Engineer: The binder covers a patch of helices, loops and strands, with exposed aromatic side chains, on Methylophaga N-methyl glutamate dehydrogenase/oxidoreductase subunit D.

The target sequence is: MQDVVLKSPVAFAQASKKPVNGQVNGMEIALSFADASVEAANSEKLGICDVSNLSRFGVKGPHAADWLTASNITLPAGTNRWTKLDSGSLVMRLGNTEFFLEDQPENGLCQTLSEANVNESGVHKVIRNDAAFIVSGELTPALFSEVCAIDLSGDALEDNRLVMTVIAGVSATMLKQELNGQSVYRIWCDGTYGPYMWKTLLGIIEELGGGPVGFNFYYKIN

The starting 64-residue minibinder is: MKKRESPEEYRQQVIQVEKLFGEFVEKKITIPEIAKKVDMDEDDLKNLLYLLLQKHGIPVPKYF

Structure prediction before any mutation:
């Protein structure tokens, strides 16, 4: 029993911060690292939060867009764009025929799509094993200038654009969204690089006077 | 990855462990043996192997 708990791919890099952990969406995730006021200050100045436990779904192929539309999913108009459904789920168009979705906590869309039968040719489900982060705060330009060659403070992420780029030497997908009235950055990378990404970004964040933010700061249900 | 601040060094560790991953899954090589071959801390290696098992949908052994 004790050795089969599903953990966030980032969890191994967080132990020294002594988070309060809990299971959300069937995965153990860091719920908090400090009192709410400390985390709010980190979120406003420069913060990083592990959200790898959010459900995700990928699909690609010449008929993937039609398959999603038949399931009443509104798609982004173009490649490297994203949209947000009324439920709060993100729909990201990574290529002309490739899509990546992420749910809000306990939203079941990604699970439903994962379990749905595909009767069409040209529709191929993609297993997603991402490490996923929220990065926030007034000092995000300083952080990204150290780790990303693209100027993310300009208009690269405006108009619901996303980029696939290199962050701290690791391939990642990135977008900027509003969450709880706050503009934040979203970063996804391969889960095997999750611990490296967390350590590297948090190290810079702490040098700049920020810190970690728990999952409950953004997604606590009351 | 102990204080290895280079993404290239981490990437090379991942590549080297992936080369041995099949033998590990088939129980033909042990964690201490891999750690010695790739010059990696055993706890760091164990964490990376856990991530690789999850990535490939392979059940995690109970000794993890």
């Amino acid at each position: 029993m004790q050795d089969v708990v599903l953990k966030s791919p980032v969890a191994f890099a967080q132990a020294s911060k002594k988070p309060v952990n809990g299971q959300v969406n069937g995965m153990e995730i860091a719920l908090s690292f400090a009192d709410a006021s400390v985390e709010a200050a980190n979120s406003e100045k420069l913060g990083i939060c592990d959200v790898s436990n959010l459900s995700r779904f990928g699909v690609k192929g010449p008929h993937a867009a039609d398959w999603l539309t038949a399931s009443n999913i509104t798609l982004p108009a173009g490649t490297n764009r994203w949209t947000k459904l009324d439920s709060g789920s993100l729909v990201m168009r990574l290529g002309n025929t490739e899509f990546f979705l992420e749910d809000q906590p306990e939203n079941g869309l990604c699970q439903t799509l994962s379990e749905a039968n595909v009767n069409e040719s040209g529709v191929h489900k993609v297993i997603r094993n991402d490490a996923a982060f929220i990065v926030s705060g007034e000092l995000t330009p300083a952080l990204f200038s150290e780790v990303c060659a693209i100027d993310l403070s300009g208009d690269a992420l405006e108009d619901n654009r996303l980029v696939m780029t290199v962050i701290a030497g690791v391939s990642a997908t990135m977008l900027k969204q509003e969450l709880n009235g706050q503009s934040v950055y979203r970063i996804w990378c391969d889960g095997t690089y999750g611990p490296y990404m967390w350590k590297t970004l948090l190290g810079i964040i702490e040098e700049l006077g920020g810190g970690p933010v728990g999952f409950n700061f953004y997604y606590k249900i009351n | 990855m102990k204080k290895r601040e280079s993404p290239e060094e981490y990437r090379q560790q991942v590549i080297q462990v992936e080369k041995l991953f099949g033998e590990f899954v088939e129980k033909k090589i042990t964690i201490p043996e891999i750690a010695k071959k790739v010059d990696m801390d055993e706890d760091d290696l164990k964490n990376l192997l856990y991530l690789l098992l999850q990535k490939h949908g392979i059940p995690v052994p109970k000794y993890f």

Analyst: Binder helix 1 lies against target G169, T192, Y193 and Y196, while helix 3 meets target K7, P9, F12, D190, T192 and P195. All structures and outcomes here are computed, not measured.

Engineer: In helix 1, R11 hydrogen-bonds to the target's G169 backbone, and V14 grazes target Y193. Is R11Y+V14K likely to gain or lose affinity?

Analyst: It is predicted to lose a great deal. No reliable pose emerges. A charge beside target Y193 may be costly, but either change could be responsible.

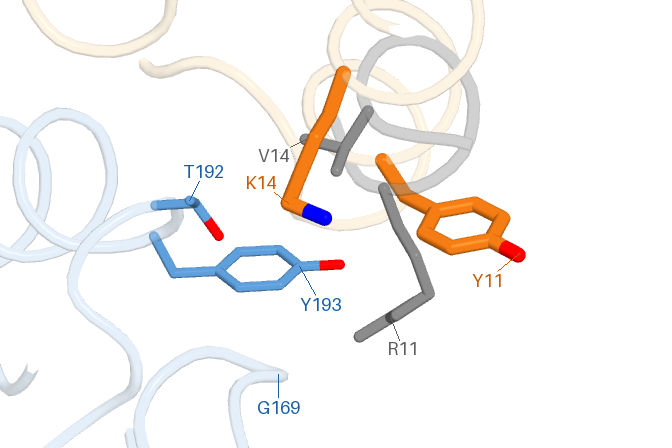
R11Y+V14K near target G169, T192 and Y193, with old side chains gray, new ones orange and target residues blue. Only one of the repeated predictions is pictured each time, with dashes for its possible hydrogen bonds; only those that persist from model to model count as bonds in the text.

Engineer: Binder loop residue E5 brushes target Y196, and L51 in helix 3 nestles against target P9, F12, T192 and P195. Does E5H+L51K bind more tightly or more loosely?

Analyst: Far more loosely, by prediction, with no dependable pose. Burying lysine's charge in that largely nonpolar patch is the likelier cause.

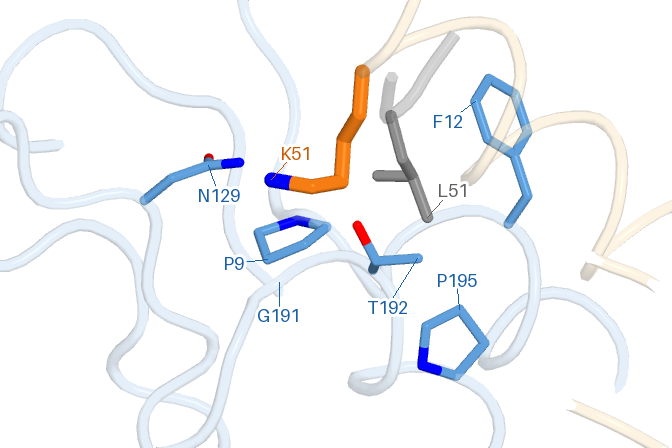
L51K among target P9, F12, T192 and P195.

Engineer: N47 in helix 3 rests on target F12, while the binder's terminal F64 has no lasting contact. Is N47L+F64Y favourable for binding?

Analyst: It is modelled as strongly unfavourable. The pose is uncertain, so contacts cannot explain why.

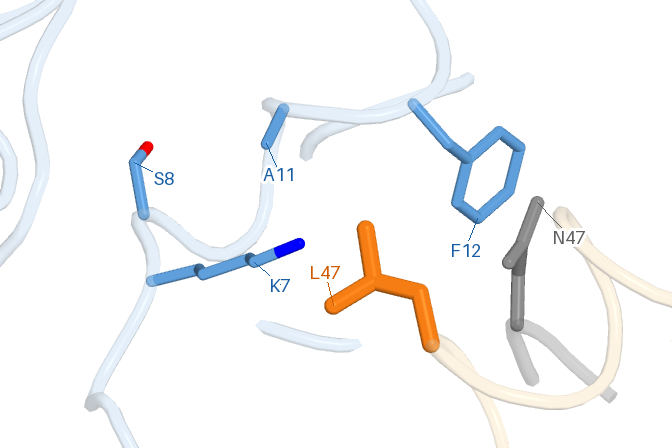
N47L near target K7, S8, A11 and F12.

Engineer: Binder S6 skims target Y196, binder P7 sits against target G169 and Y196, and binder Q54 just reaches target L6 and N129. Where does S6P+P7D+Q54P land relative to the running best?

Analyst: Below it in the predictions, without a settled pose. Proline may disrupt helix 3, or aspartate may suit the nonpolar contact poorly.

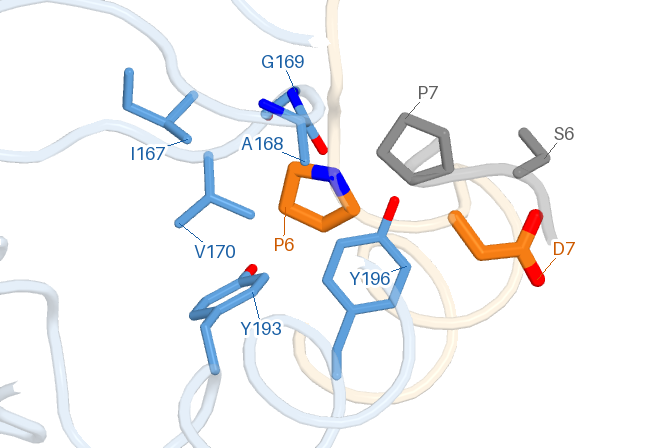
S6P+P7D laid onto the earlier design's pose, near target G169, Y193 and Y196.

Engineer: Binder V14 still only grazes target Y193. Would V14L bind less well than the starting design?

Analyst: No, it is expected to bind better, and becomes the running best. Leucine lies against target T192 and Y193, its extra length probably filling a gap. Binder Q54 also gains a hydrogen bond to the target's K7 backbone.

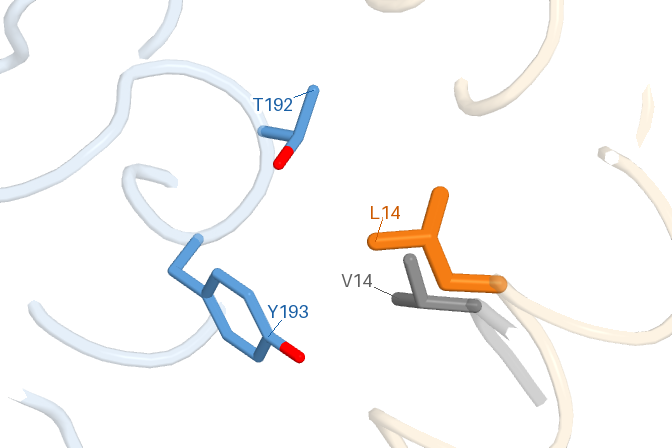
V14L beside target T192 and Y193.

Engineer: In the binder's loops, R4 lies along target T200 and I204 and forms a salt bridge with E207, while K62 brushes target V4. Does R4A+K62S gain or lose affinity?

Analyst: It loses predicted affinity. Neither new residue holds a contact, and binder Y50 and Q54 lose their packing and hydrogen bond, respectively, with target K7. Removing arginine's reach and charge is the likelier cost.

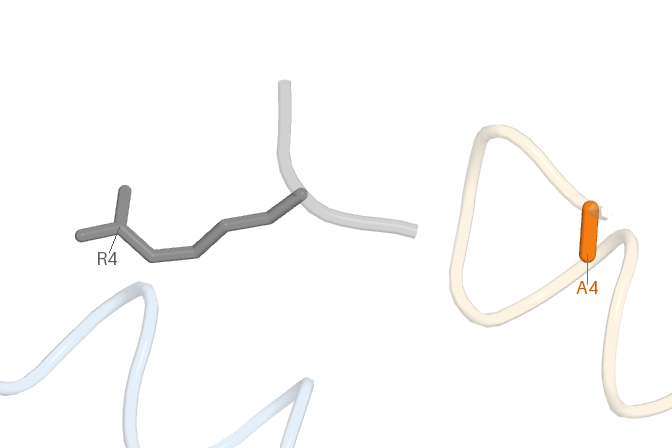
R4A, with the old binder laid onto the new pose and no target residue near enough to draw.

Engineer: Binder loop residue K3 has no stable contact, and P7 in helix 1 meets target G169 and Y196. Is K3R+P7V tighter or looser?

Analyst: Tighter, as modelled, so both changes carry forward. R3 stays free, V7 keeps proline's partners, and binder R11 now leans on target Y193. Valine may let the helix settle better, though this trial doesn't isolate it.

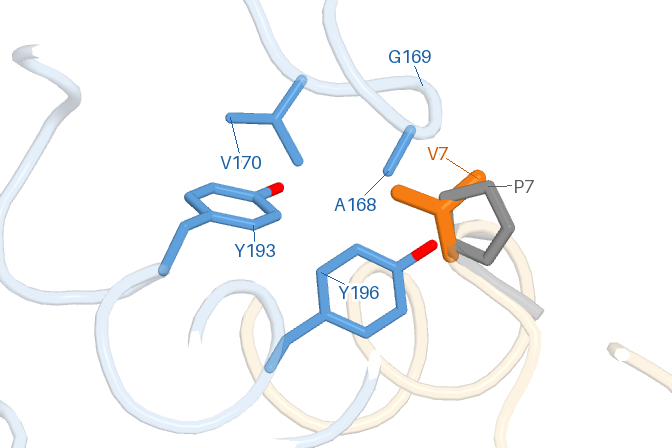
P7V near target G169, Y193 and Y196.

Engineer: Binder loop residue P61 has no regular partner on the target. Is P61H favourable or unfavourable?

Analyst: The prediction is unfavourable. Histidine reaches target V4, but that added contact doesn't explain the decline.

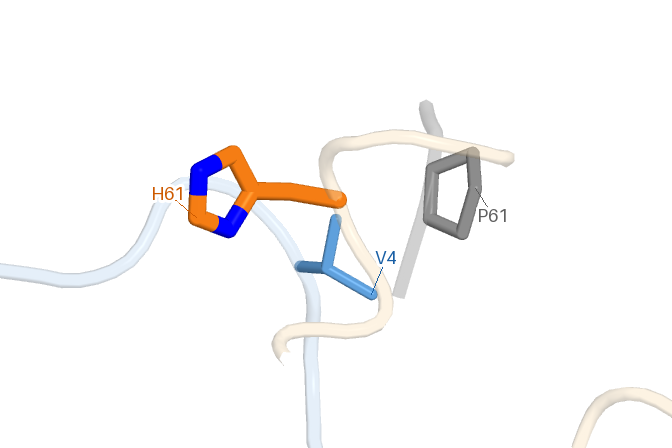
P61H beside target V4.

Engineer: Binder M1 is free, R11 hydrogen-bonds to target Y193 and the G169 backbone, and N47 touches target F12. Where does M1S+R11T+N47F land?

Analyst: Above the running best in predicted binding, and all three are kept. S1 stays free, T11 retains only the hydrogen bond to target Y193, and F47 spreads across target P9, F12 and P195. Binder Y50 loses packing on target K7 and F12, and binder Q54 its hydrogen bond. The ring's broader nonpolar cover plausibly outweighs those losses, though the changes come together.

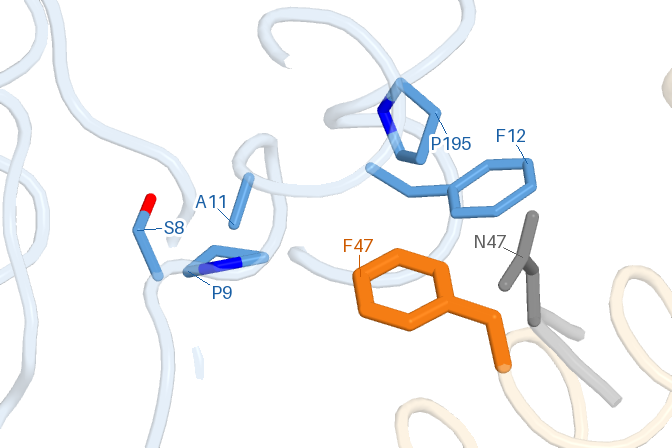
N47F near target P9, F12 and P195.

Engineer: In helix 3, Y50 touches target L6 and hydrogen-bonds to the K7 backbone, while K55 lies along target N129, D190 and T192, forming a salt bridge with D190. Binder K62 skims target V4. Would Y50F+K55M+K62L bind less well?

Analyst: Yes, less well by prediction. F50 rests on target K7, M55 meets target N129, G191 and T192, and L62 is free. The hydrogen bond and salt bridge are gone, and gains at binder R4 and Q54 apparently cannot compensate.

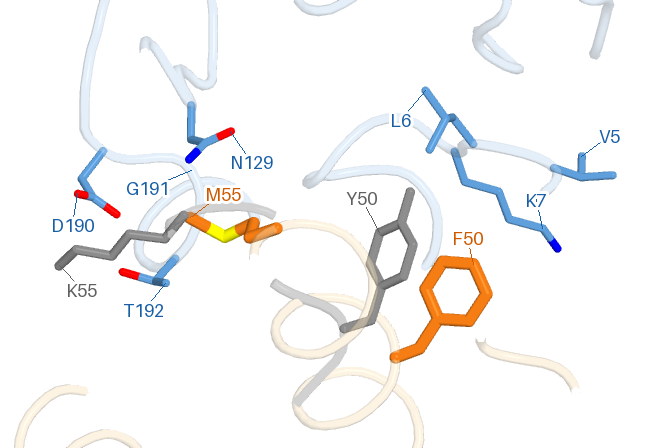
Y50F+K55M near target L6, K7, N129, D190 and T192.

Engineer: Binder F47 covers target P9, F12 and P195, binder Y50 bonds to the target's K7 backbone, and binder P61 now brushes target V4. Is F47N+Y50F+P61H likely to gain or lose affinity?

Analyst: A loss is expected. N47 reaches only target F12, F50 lies on target K7 and F12, and H61 grazes target Q2 and D3. Reduced nonpolar cover and the missing hydroxyl may both contribute, as may histidine.

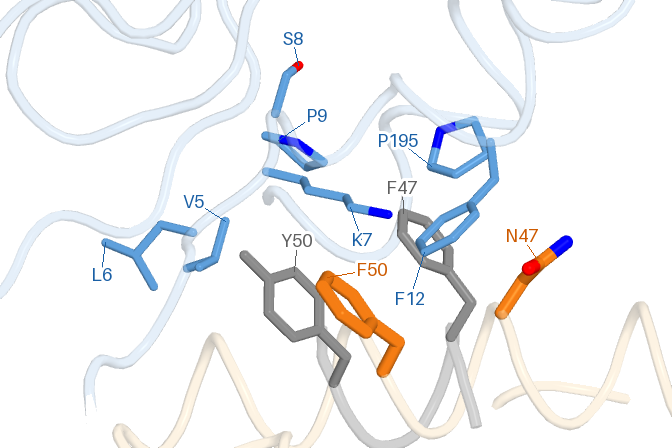
F47N+Y50F near target K7, P9, F12 and P195.

Engineer: Binder loop residues K2 and P59 make no lasting contact. Does K2D+P59N bind more tightly or more loosely?

Analyst: More loosely, as computed. Both stay free, and binder P61 settles against target V4, so the contacts offer no clear reason.

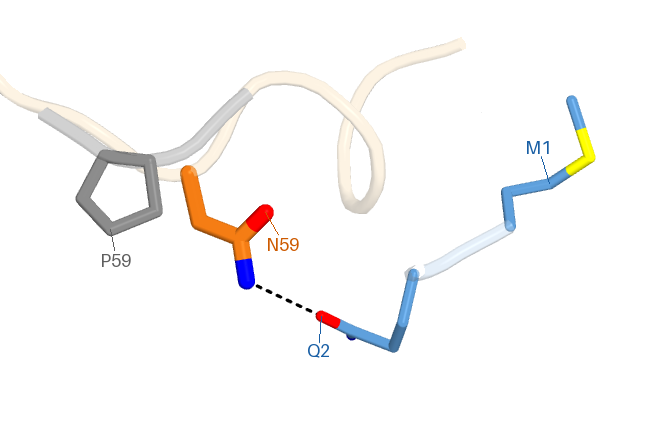
P59N near target M1 and Q2.

Engineer: Take that pair and also replace binder Y50, the partner of target L6 and the K7 backbone. Is K2D+Y50F+P59N favourable?

Analyst: Strongly unfavourable, the predictions say. F50 touches target K7 and F12 without the hydrogen bond, and N59 skims target V4. Binder F47 loses packing on target P9, and binder K55 on target D190. Only Y50F separates this trial from the previous one, suggesting that the hydroxyl matters.

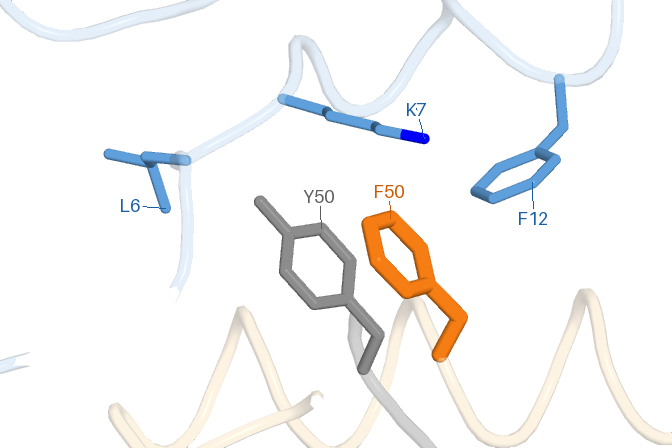
Y50F beside target L6, K7 and F12.

Engineer: Where does K2D alone land, replacing that unengaged binder lysine?

Analyst: On par in predicted binding, so the running best stays. Aspartate is equally unengaged. That points to P59N in the earlier pair, perhaps because proline stiffens the loop.

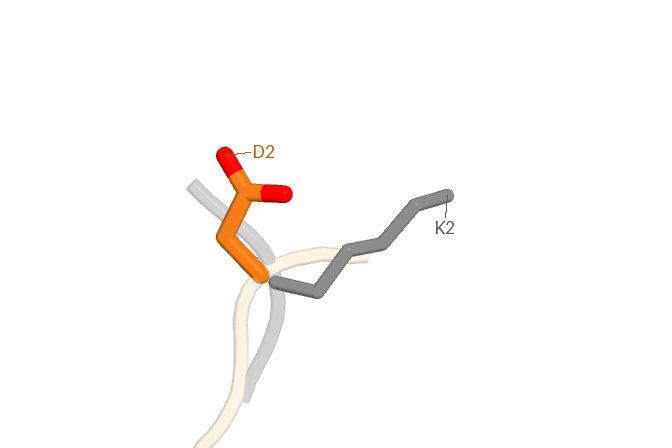
K2D, with no target residue near enough to draw.

Engineer: Binder F47 rests on target P9, F12 and P195, and binder L51 on target P9, T192 and P195. Would F47Y+L51Q bind less well?

Analyst: Yes, far less well, as modelled. Y47 shifts to target K7, A11 and F12, while Q51 keeps target P9 and T192, so neither covers P195. Binder L52 picks up target T192, but binder K55 loses it and target N129. Added polarity probably suits this patch poorly, though neither change is isolated.

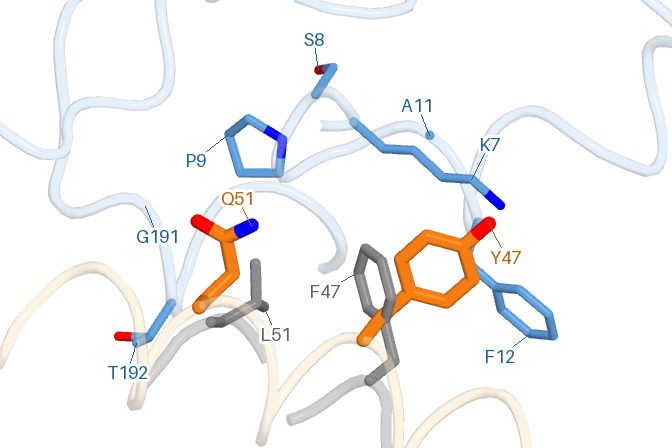
F47Y+L51Q near target K7, P9, A11, F12 and T192.

Engineer: Which design is best overall?

Analyst: The one carrying M1S+K3R+P7V+R11T+V14L+N47F, predicted to bind far better than the start, with a confidently modelled interface.

Its sequence is: SKRRESVEEYTQQLIQVEKLFGEFVEKKITIPEIAKKVDMDEDDLKFLLYLLLQKHGIPVPKYF

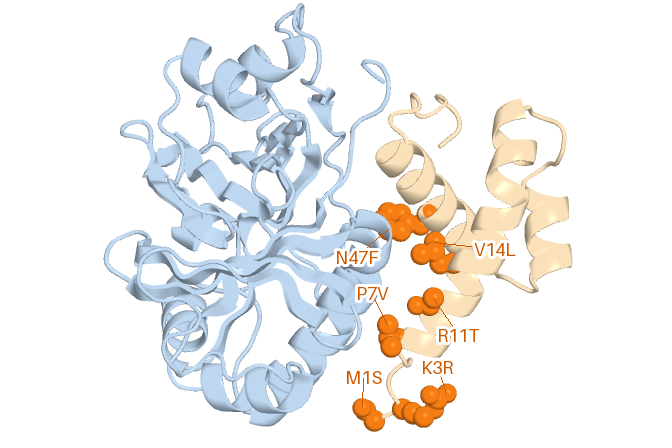
The whole final complex, with the target pale blue, the binder pale orange and side chains that differ from the start as orange spheres.

Engineer: What does this target want from a binder?

Analyst: The predictions favour nonpolar packing bordered by polar anchors. On helix 1, that means valine at 7, tyrosine at 10 and leucine at 14 against target G169, T192, Y193 and Y196, with threonine at 11 hydrogen-bonding to Y193. On helix 3, it means phenylalanine at 47 and leucine at 51 over target P9, F12 and P195. The anchors are binder Y50's hydroxyl for the target's K7 backbone, and positive charges at binder 55 and 4 for target D190 and E207.

Designs fare worse in the predictions when they strip those anchors, put charge at binder 7 or 14, or make 51 polar, though most of that evidence comes from combined changes. The predictions also favour keeping binder prolines 59 and 61, little as they touch the target.